# Side-chain replacements in a nanobody against TlyA

The target was the 16S/23S rRNA (cytidine-2'-O)-methyltransferase TlyA from Alphaproteobacteria.

Target sequence: MAAAKLKIRLDELLVERGLAESRNQAKSFILAGNVFSNENRLEKVGKIVDYDVPLVIKGKDHVWVSRGGVKIDYAISYFGFDIGERVCLDLGASTGGFTHVLIERGAKKVYAVDVGYGQLDWKIRNSAEVIVLERTNARFLTSTEIPEPISFLCCDASFISLTKILPNSMGLVDSGGILLALVKPQFELDKKLVGKNGIIKDSSKHQLVCEKIYDWLDSFPNWSPIGIIESPIKGAKGNTEFFIAASKL

Starting nanobody, numbered sequentially: QVQLVESGGGLVQAGGSLRLSCAASGSDSIFLTMGWYRQAPGKQRELVAAITFNGKTNYADSVKGRFTISRGNAKNTVYLQMNSLSVEDTAVYYCAAALAFNRFRLARESFYDYWGQGTQVTVSS

Backbone model:
């Protein structure tokens, strides 16, 4: 994965990571002096940054460290999953929104995996339950990095299909374990079908992606899809996203 | 505000056919599950048929082989083709839609987020 070579505007990246709901809100955070990379304030709305640059919003009264927490908290409640005492694997941890929810729901341990470095909120990084695996490509995880069985696997990855990022990690999950992954249609379709804006508003394309990912998961003999829901909030640029849930037999 | 509008109900002789239609308005989201329920006088509302986002169908045993559920080309549109109708099929037919898919919950009324007002189907002998 070449995420470290990808460049993006700061205001767009804040939306992509769920730290802001819109570019207008992102601009407000930047102009208010609330956006930091490590201890450095970032004050220029249009600054071009590496996709994997560490970012935090200070002065935010948001419950989760990112909007990703809103997404997965809703999905866990919808499916009625019990996180208590599970060993969890969070693929694409970024600032730690998913990990944050898992800790609050009583996870025994959370492996927080990201290809980048320094993105994880320092409160999450310093939590006793969290094992940080930065500069780590989730496609190639093995028992070397994750030396114990996983009972809850979640994924919030960008710029890669779930069909590429999930298989090795799915192999680390024990019988009775749960997969809960965010389906991002703009990263599942052929690039020519997505268009230049990276926005998919066409519900028929959403349906095709849900079918693709469902059928792909169902093709594993030891995995059983449970269901699909729309995420309660949009992703970057206003894209509709979905969660897919499955159990390992 | 989401609204489901049924059409195609009416009076038909036994052995005849009807086609019900349901179209949803007021939602930008795709409904991953849509279906038909029916309620005869004095009876509980029951699932007739459901169809998922990927075209898989589920039918009540009482209608299998006679009824066909399908999705339309238009967003969030569903049809019910009802053949070989009998007096026992007389009921109010309701369109139902869910934003989700859950394979274990398709027959549960609480799974469906939105319901139509219903359309009367009356089968005369």
């Amino acid at each position: 994965m070449a995420a470290a070579k990808l460049k993006i505007r700061l205001d767009e990246l804040l939306v992509e990571r769920g730290l802001a709901e819109s570019r207008n809100q992102a601009k407000s955070f930047i102009l208010a002096g609330n956006v930091f990379s490590n201890e450095n304030r970032l004050e220029k709305v249009g600054k071009i940054v590496d996709y994997d640059v560490p970012l935090v919003i200070k002065g935010k009264d948001h419950v989760w460290v990112s909007r990703g927490g809103v997404k997965i908290d809703y999905a866990i409640s919808y499916f009625g999953f019990d996180i208590g005492e599970r060993v969890c694997l969070d693929l694409g941890a970024s600032t730690g929104g998913f990990t944050h929810v898992l800790i609050e729901r009583g996870a025994k341990k959370v492996y927080a995996v990201d290809v980048g470095y320094g993105q994880l909120d320092w409160k999450i990084r310093n939590s006793a339950e969290v094992i940080v695996l930065e500069r780590t490509n989730a496609r190639f995880l093995t028992s070397t990095e994750i030396p114990e069985p996983i009972s809850f696997l979640c994924c919030d990855a960008s710029f890669i299909s779930l069909t590429k990022i999930l298989p090795n990690s799915m192999g680390l999950v024990d019988s009775g374990g749960i997969l809960l992954a965010l389906v991002k249609p703009q990263f599942e379709l052929d690039k020519k079908l997505v268009g230049k804006n990276g926005i998919i508003k066409d519900s028929s394309k959403h349906q095709l992606v849900c079918e693709k990912i469902y059928d792909w998961l169902d093709s594993f003999p030891n995995w059983s899809p449970i269901g699909i829901i729309e995420s309660p909030i949009k992703g970057a640029k206003g894209n509709t996203e979905f969660f897919i849930a499955a159990s390992k037999l | 505000q989401v609204q489901l509008v049924e059409s195609g109900g009416g009076l038909v002789q036994a052995g005849g056919s009807l086609r019900l239609s349901c179209a949803a308005s007021g939602s930008d989201s795709i409904f991953l599950t849509m279906g038909w329920y029916r309620q005869a006088p004095g009876k509980q509302r029951e699932l007739v048929a459901a169809i998922t986002f990927n075209g898989k169908t589920n039918y009540a045993d009482s209608v299998k082989g006679r009824f066909t559920i399908s999705r339309g080309n238009a967003k969030n549109t569903v049809y019910l083709q009802m053949n070989s109708l009998s007096v026992e099929d007389t009921a109010v037919y309701y369109c139902a839609a869910a934003l989700a898919f859950n394979r274990f919950r398709l027959a549960r009324e609480s799974f469906y987020d939105y319901w139509g007002q219903g359309t009367q189907v009356t089968v005369s002998s």

All structures were computed, and every statement about binding is a prediction drawn from those models rather than a measurement.

## CDR1 beside target I228 and F242

The first mutant carried L32Y, replacing a binder leucine that lay against target I228 and F242. It scored far below the starting design, which remained the reference. No reliable binding geometry emerged, so contacts could not explain the loss. Either the ring's bulk or its polar hydroxyl might have suited this nonpolar patch poorly.

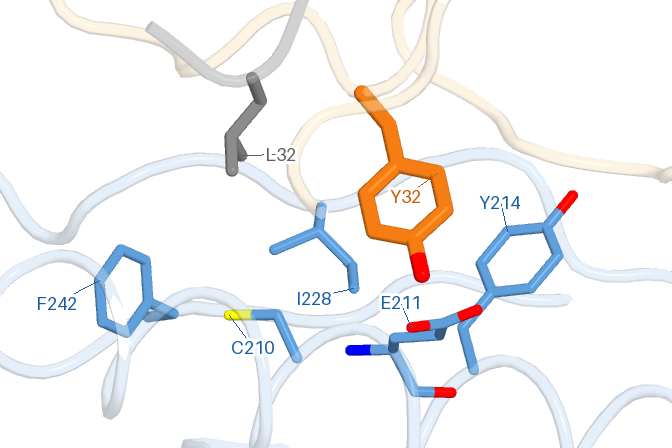
Binder L32Y, with the old side chain in gray, the new one in orange, and target C210, E211, Y214, I228 and F242 in blue. Each close-up shows one of several predicted models, with close polar atoms joined by dashes; some don't hold up in repeat predictions, and the text doesn't count them.

L32F exchanged the same leucine for phenylalanine. Predicted binding improved, and this mutant became the reference. The ring kept target I228 and F242 and also reached C210, while binder I30 gained contact with target H206 and framework K75 formed a hydrogen bond to target S203. Since a ring evidently fitted, tyrosine's likely problem was its hydroxyl, which is costly to bury without a partner.

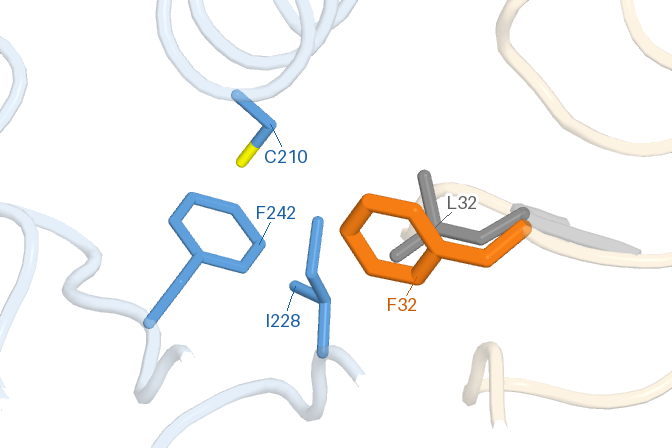
Binder L32F beside target C210, I228 and F242, with the old binder laid onto the new pose.

## Aromatic residues of CDR3

F101Y added a hydroxyl to a binder residue that rested on target Y214, I226 and G227 and shared a backbone hydrogen bond with I228. The modelled interaction became much weaker. The tyrosine kept that bond and target Y214, but lost I226 and G227. The binder also shifted, breaking the hydrogen bond from its S29 to target E230. In this reference, the hydroxyl seemed to be accommodated at the expense of contacts elsewhere.

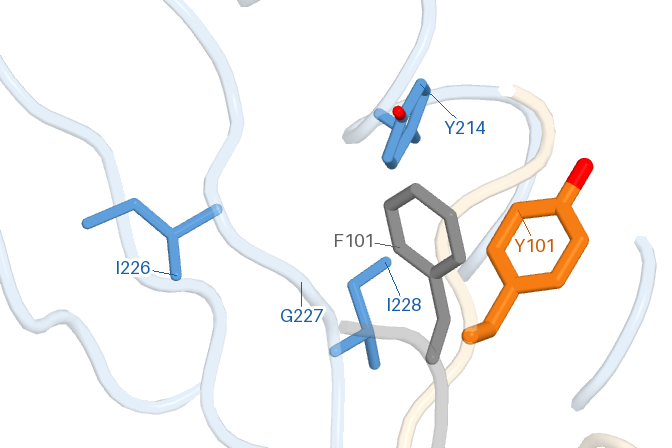
Binder F101Y with target Y214, I226, G227 and I228.

Binder F111 only grazed target Y78, and F111W enlarged its ring. The mutant fell far below the reference. Tryptophan merely brushed target Y78 and I226, leaving the size of the loss unexplained, although its bulk may have disturbed the loop.

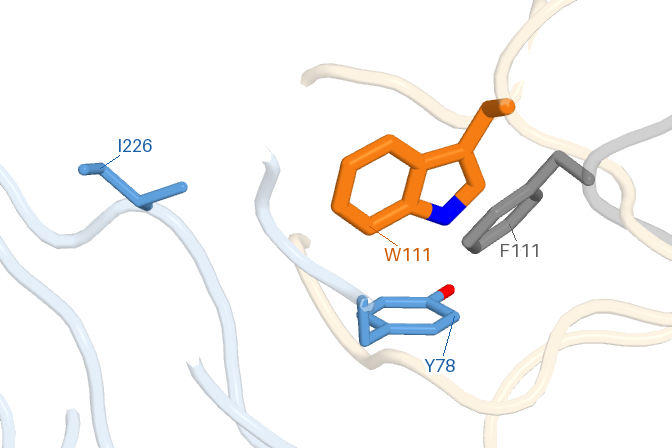
Binder F111W near target Y78 and I226.

## CDR1 and CDR2 around target C210

F32M put a flexible chain in place of the binder ring that contacted target C210, I228 and F242. Predicted binding was reduced. Methionine held I228 and F242 but not C210, and the pose moved. A salt bridge formed between binder K56 and target E211, while binder S29 and I30 lost contacts. A rigid, nonpolar ring probably filled this site better and steadied CDR1.

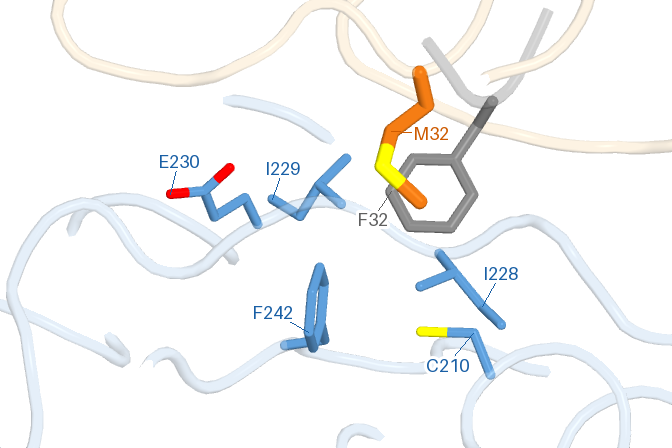
Binder F32M among target C210, I228, I229, E230 and F242.

Binder F53, in CDR2, nestled among target Q207, C210, E211, Y214 and I228, with its backbone hydrogen-bonded to Q207. The replacement F53L kept the position hydrophobic but made it smaller. It scored far below the reference. In a shifted pose, leucine touched only target Q207 and lacked the hydrogen bond, suggesting that a broad ring was needed to span the target's helix and neighbouring strand.

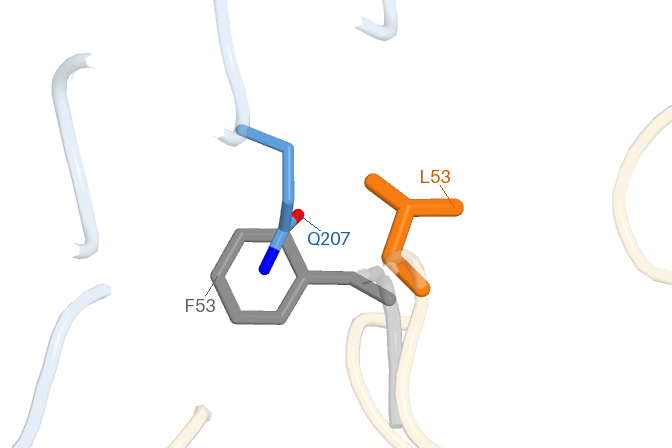
Binder F53L and target Q207, with the old binder superimposed on the new pose.

F53S replaced that same ring with a small polar side chain. Predicted binding dropped sharply, and the binder could not be placed with confidence. Together with the leucine result, this pointed to the phenyl ring as an anchor.

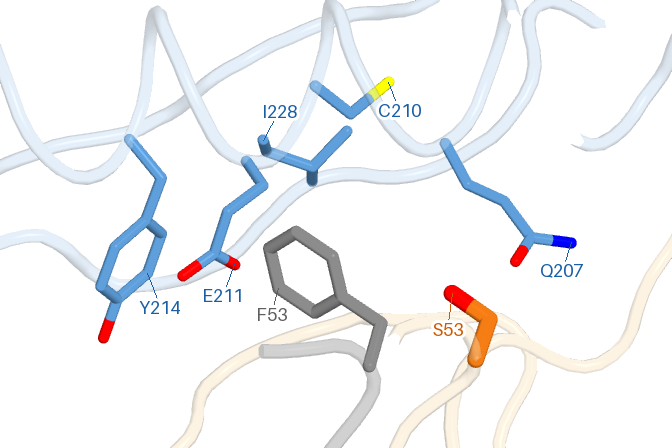
Binder F53S with target Q207, C210, E211, Y214 and I228.

## Along the helix from target S203 to D215

I30V removed one carbon from a binder side chain touching target H206, Q207 and F242. The modelled interaction grew stronger, and V30 joined F32 in the reference. Valine kept those partners and added target S203, although binder A100 loosened from target Y78 and I229. The shorter branch may have let CDR1 settle more comfortably against the helix.

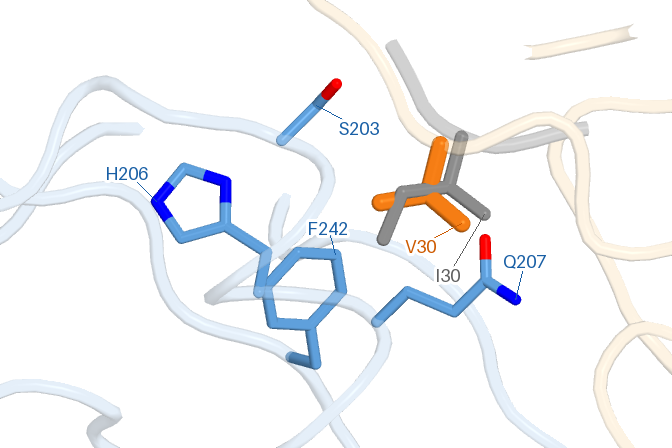
Binder I30V beside target S203, H206, Q207 and F242.

In this reference, binder N54 leaned on target Y214, and N54I made it hydrophobic. The mutant scored much lower. Isoleucine reached target C210 and E211 as well as Y214, but the binder moved: its V30 lost target H206 and Q207, and its F53 lost target C210. The new side chain apparently competed for surface that its neighbour already used, so a local gain in contact disrupted the wider fit.

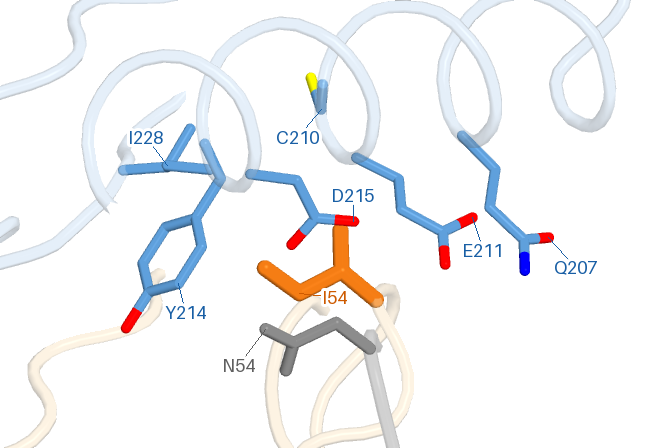
Binder N54I with target Q207, C210, E211, Y214, D215 and I228.

D28T removed the charge from a binder residue in only glancing contact with target S203. Predicted binding was greatly reduced. Threonine found no lasting partner, and contacts from binder N54, K75 and F101 to target Y214, S203 and I226, respectively, disappeared. The aspartate may have acted indirectly, by shaping CDR1.

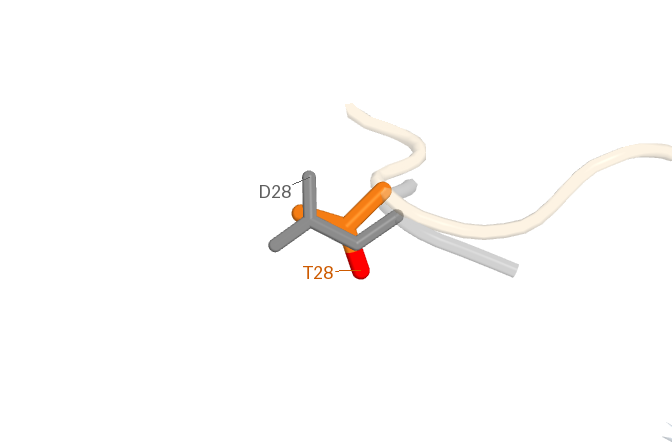
Binder D28T, with the old binder overlaid on the new pose and no target residue near enough to draw.

D28F placed a large ring at the same peripheral position. This mutant also scored far below the reference, and its placement on the target was uncertain. Losses with such different side chains suggested that aspartate's charge or geometry mattered, though the contacts did not show how.

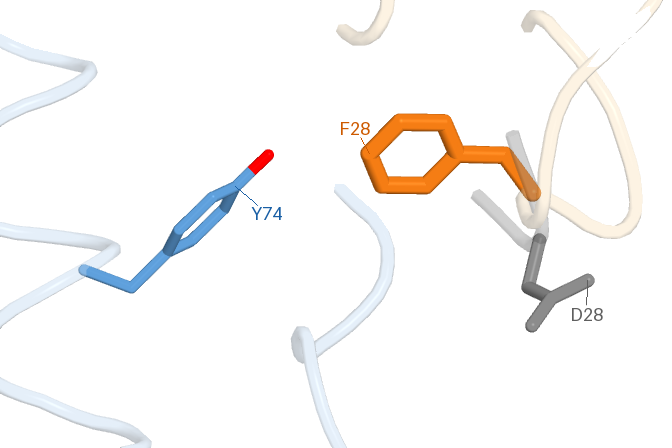
Binder D28F and target Y74, with the old binder laid onto the new pose.

## CDR3 around target Y78 and I226

N102D gave a negative charge to a binder residue that skimmed target Y78, F79, I226 and G227. Predicted binding improved, and D102 was carried forward with V30 and F32. Its own contacts stayed faint. Elsewhere, binder L99 met target R23 and the backbones of binder S110 and Y112 formed hydrogen bonds to target R9, while binder F101 lost target I226. The aspartate perhaps favored a conformation of this arginine-rich loop that reached the target's basic patch.

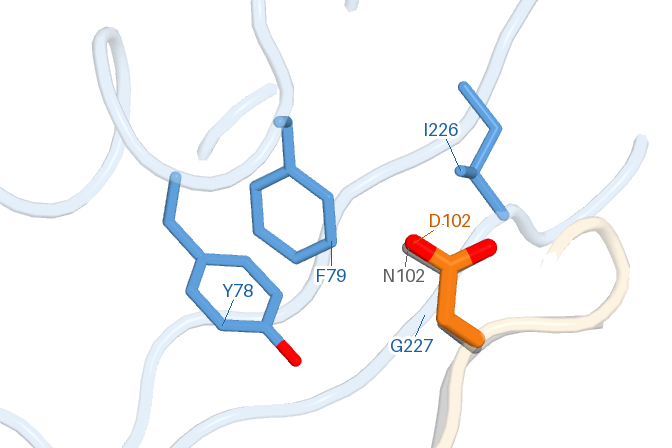
Binder N102D near target Y78, F79, I226 and G227, with the old binder superimposed on the new pose.

Binder A100 lightly touched target Y78, I228 and I229, and A100R introduced a long, positive side chain there. The modelled interaction weakened. Arginine pressed against target Y78 and I229, but hydrogen bonds from binder S29, F53 and K75 to target E230, Q207 and S203 were lost. Making room for it probably strained the rest of the interface.

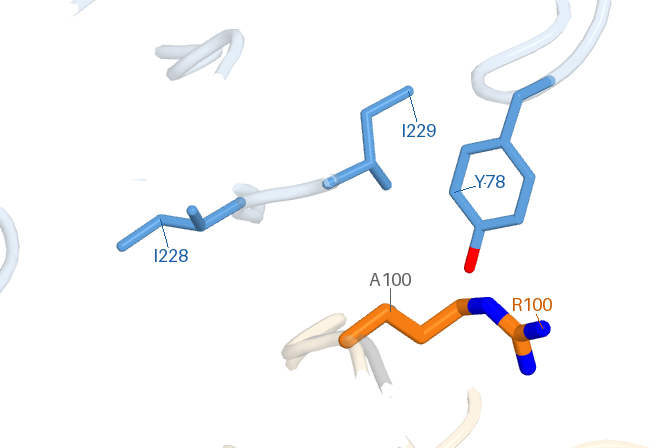
Binder A100R with target Y78, I228 and I229.

F101Y was then made in the reference containing V30 and D102, where binder F101 contacted target Y214, G227 and I228. This time predicted binding was essentially unchanged, and the reference kept phenylalanine. Tyrosine retained target Y214, G227 and the backbone bond to I228, and binder N54 gained a hydrogen bond to target D215. The hydroxyl's cost thus seemed to depend on the surrounding sequence, though neither V30 nor D102 could be singled out as the cause.

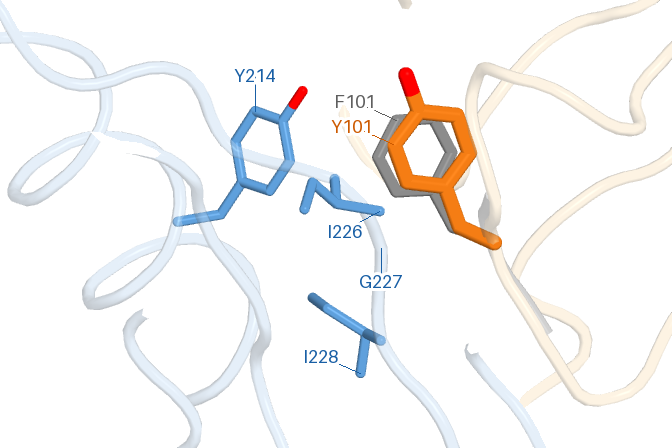
Binder F101Y beside target Y214, I226, G227 and I228.

R105G removed a binder side chain that donated a hydrogen bond to the backbone of target Y78. The replacement was expected to hurt binding and was not kept. Glycine made no persistent contact, so the lost bond, perhaps with added loop flexibility, was the likely cause.

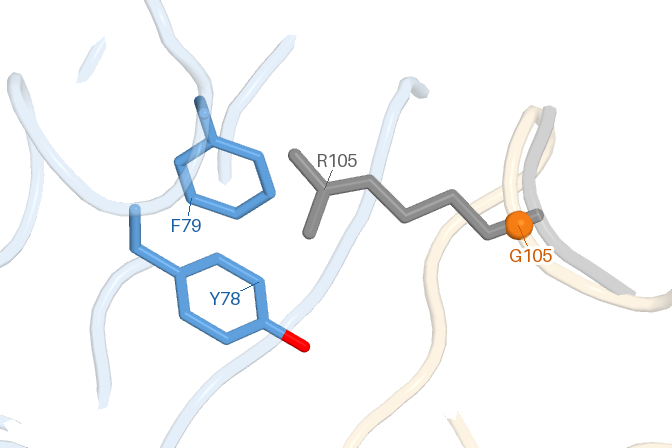
Binder R105G near target Y78 and F79.

## The whole interface

The best design combined I30V, L32F and N102D. It scored far above the start, with a confidently predicted interface.

Final sequence: QVQLVESGGGLVQAGGSLRLSCAASGSDSVFFTMGWYRQAPGKQRELVAAITFNGKTNYADSVKGRFTISRGNAKNTVYLQMNSLSVEDTAVYYCAAALAFDRFRLARESFYDYWGQGTQVTVSS

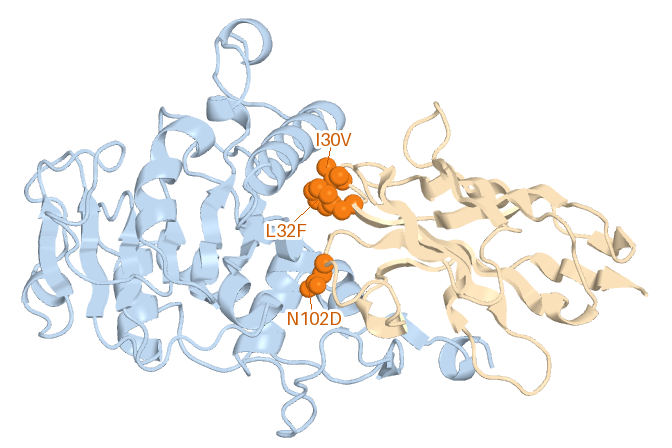
The final complex, with the target in pale blue, the binder in pale orange, and the side chains from I30V, L32F and N102D as orange spheres.

The predictions favored a binder with phenylalanines at 32 and 53, together covering target C210, Y214, I228 and F242, and a compact valine at 30 against the helix. An aromatic residue at binder 101 extended this core, with phenylalanine the more dependable choice. Backbone hydrogen bonds from binder F101 and R103 secured CDR3 to the target strand at I228 and I226.

Around the core, the models preferred polar binder residues: aspartates at 28 and 102, asparagine at 54 and arginine at 105. Binder D113 formed salt bridges with target R9, R23 and K27, despite the nearby like charge of target D11, but was never varied.

The predictions argued against a hydroxyl on the ring at binder 32, smaller residues at 53, isoleucine at 54, and added bulk at 100 or 111. Every replacement that shifted the pose reduced predicted binding, even when it created new contacts.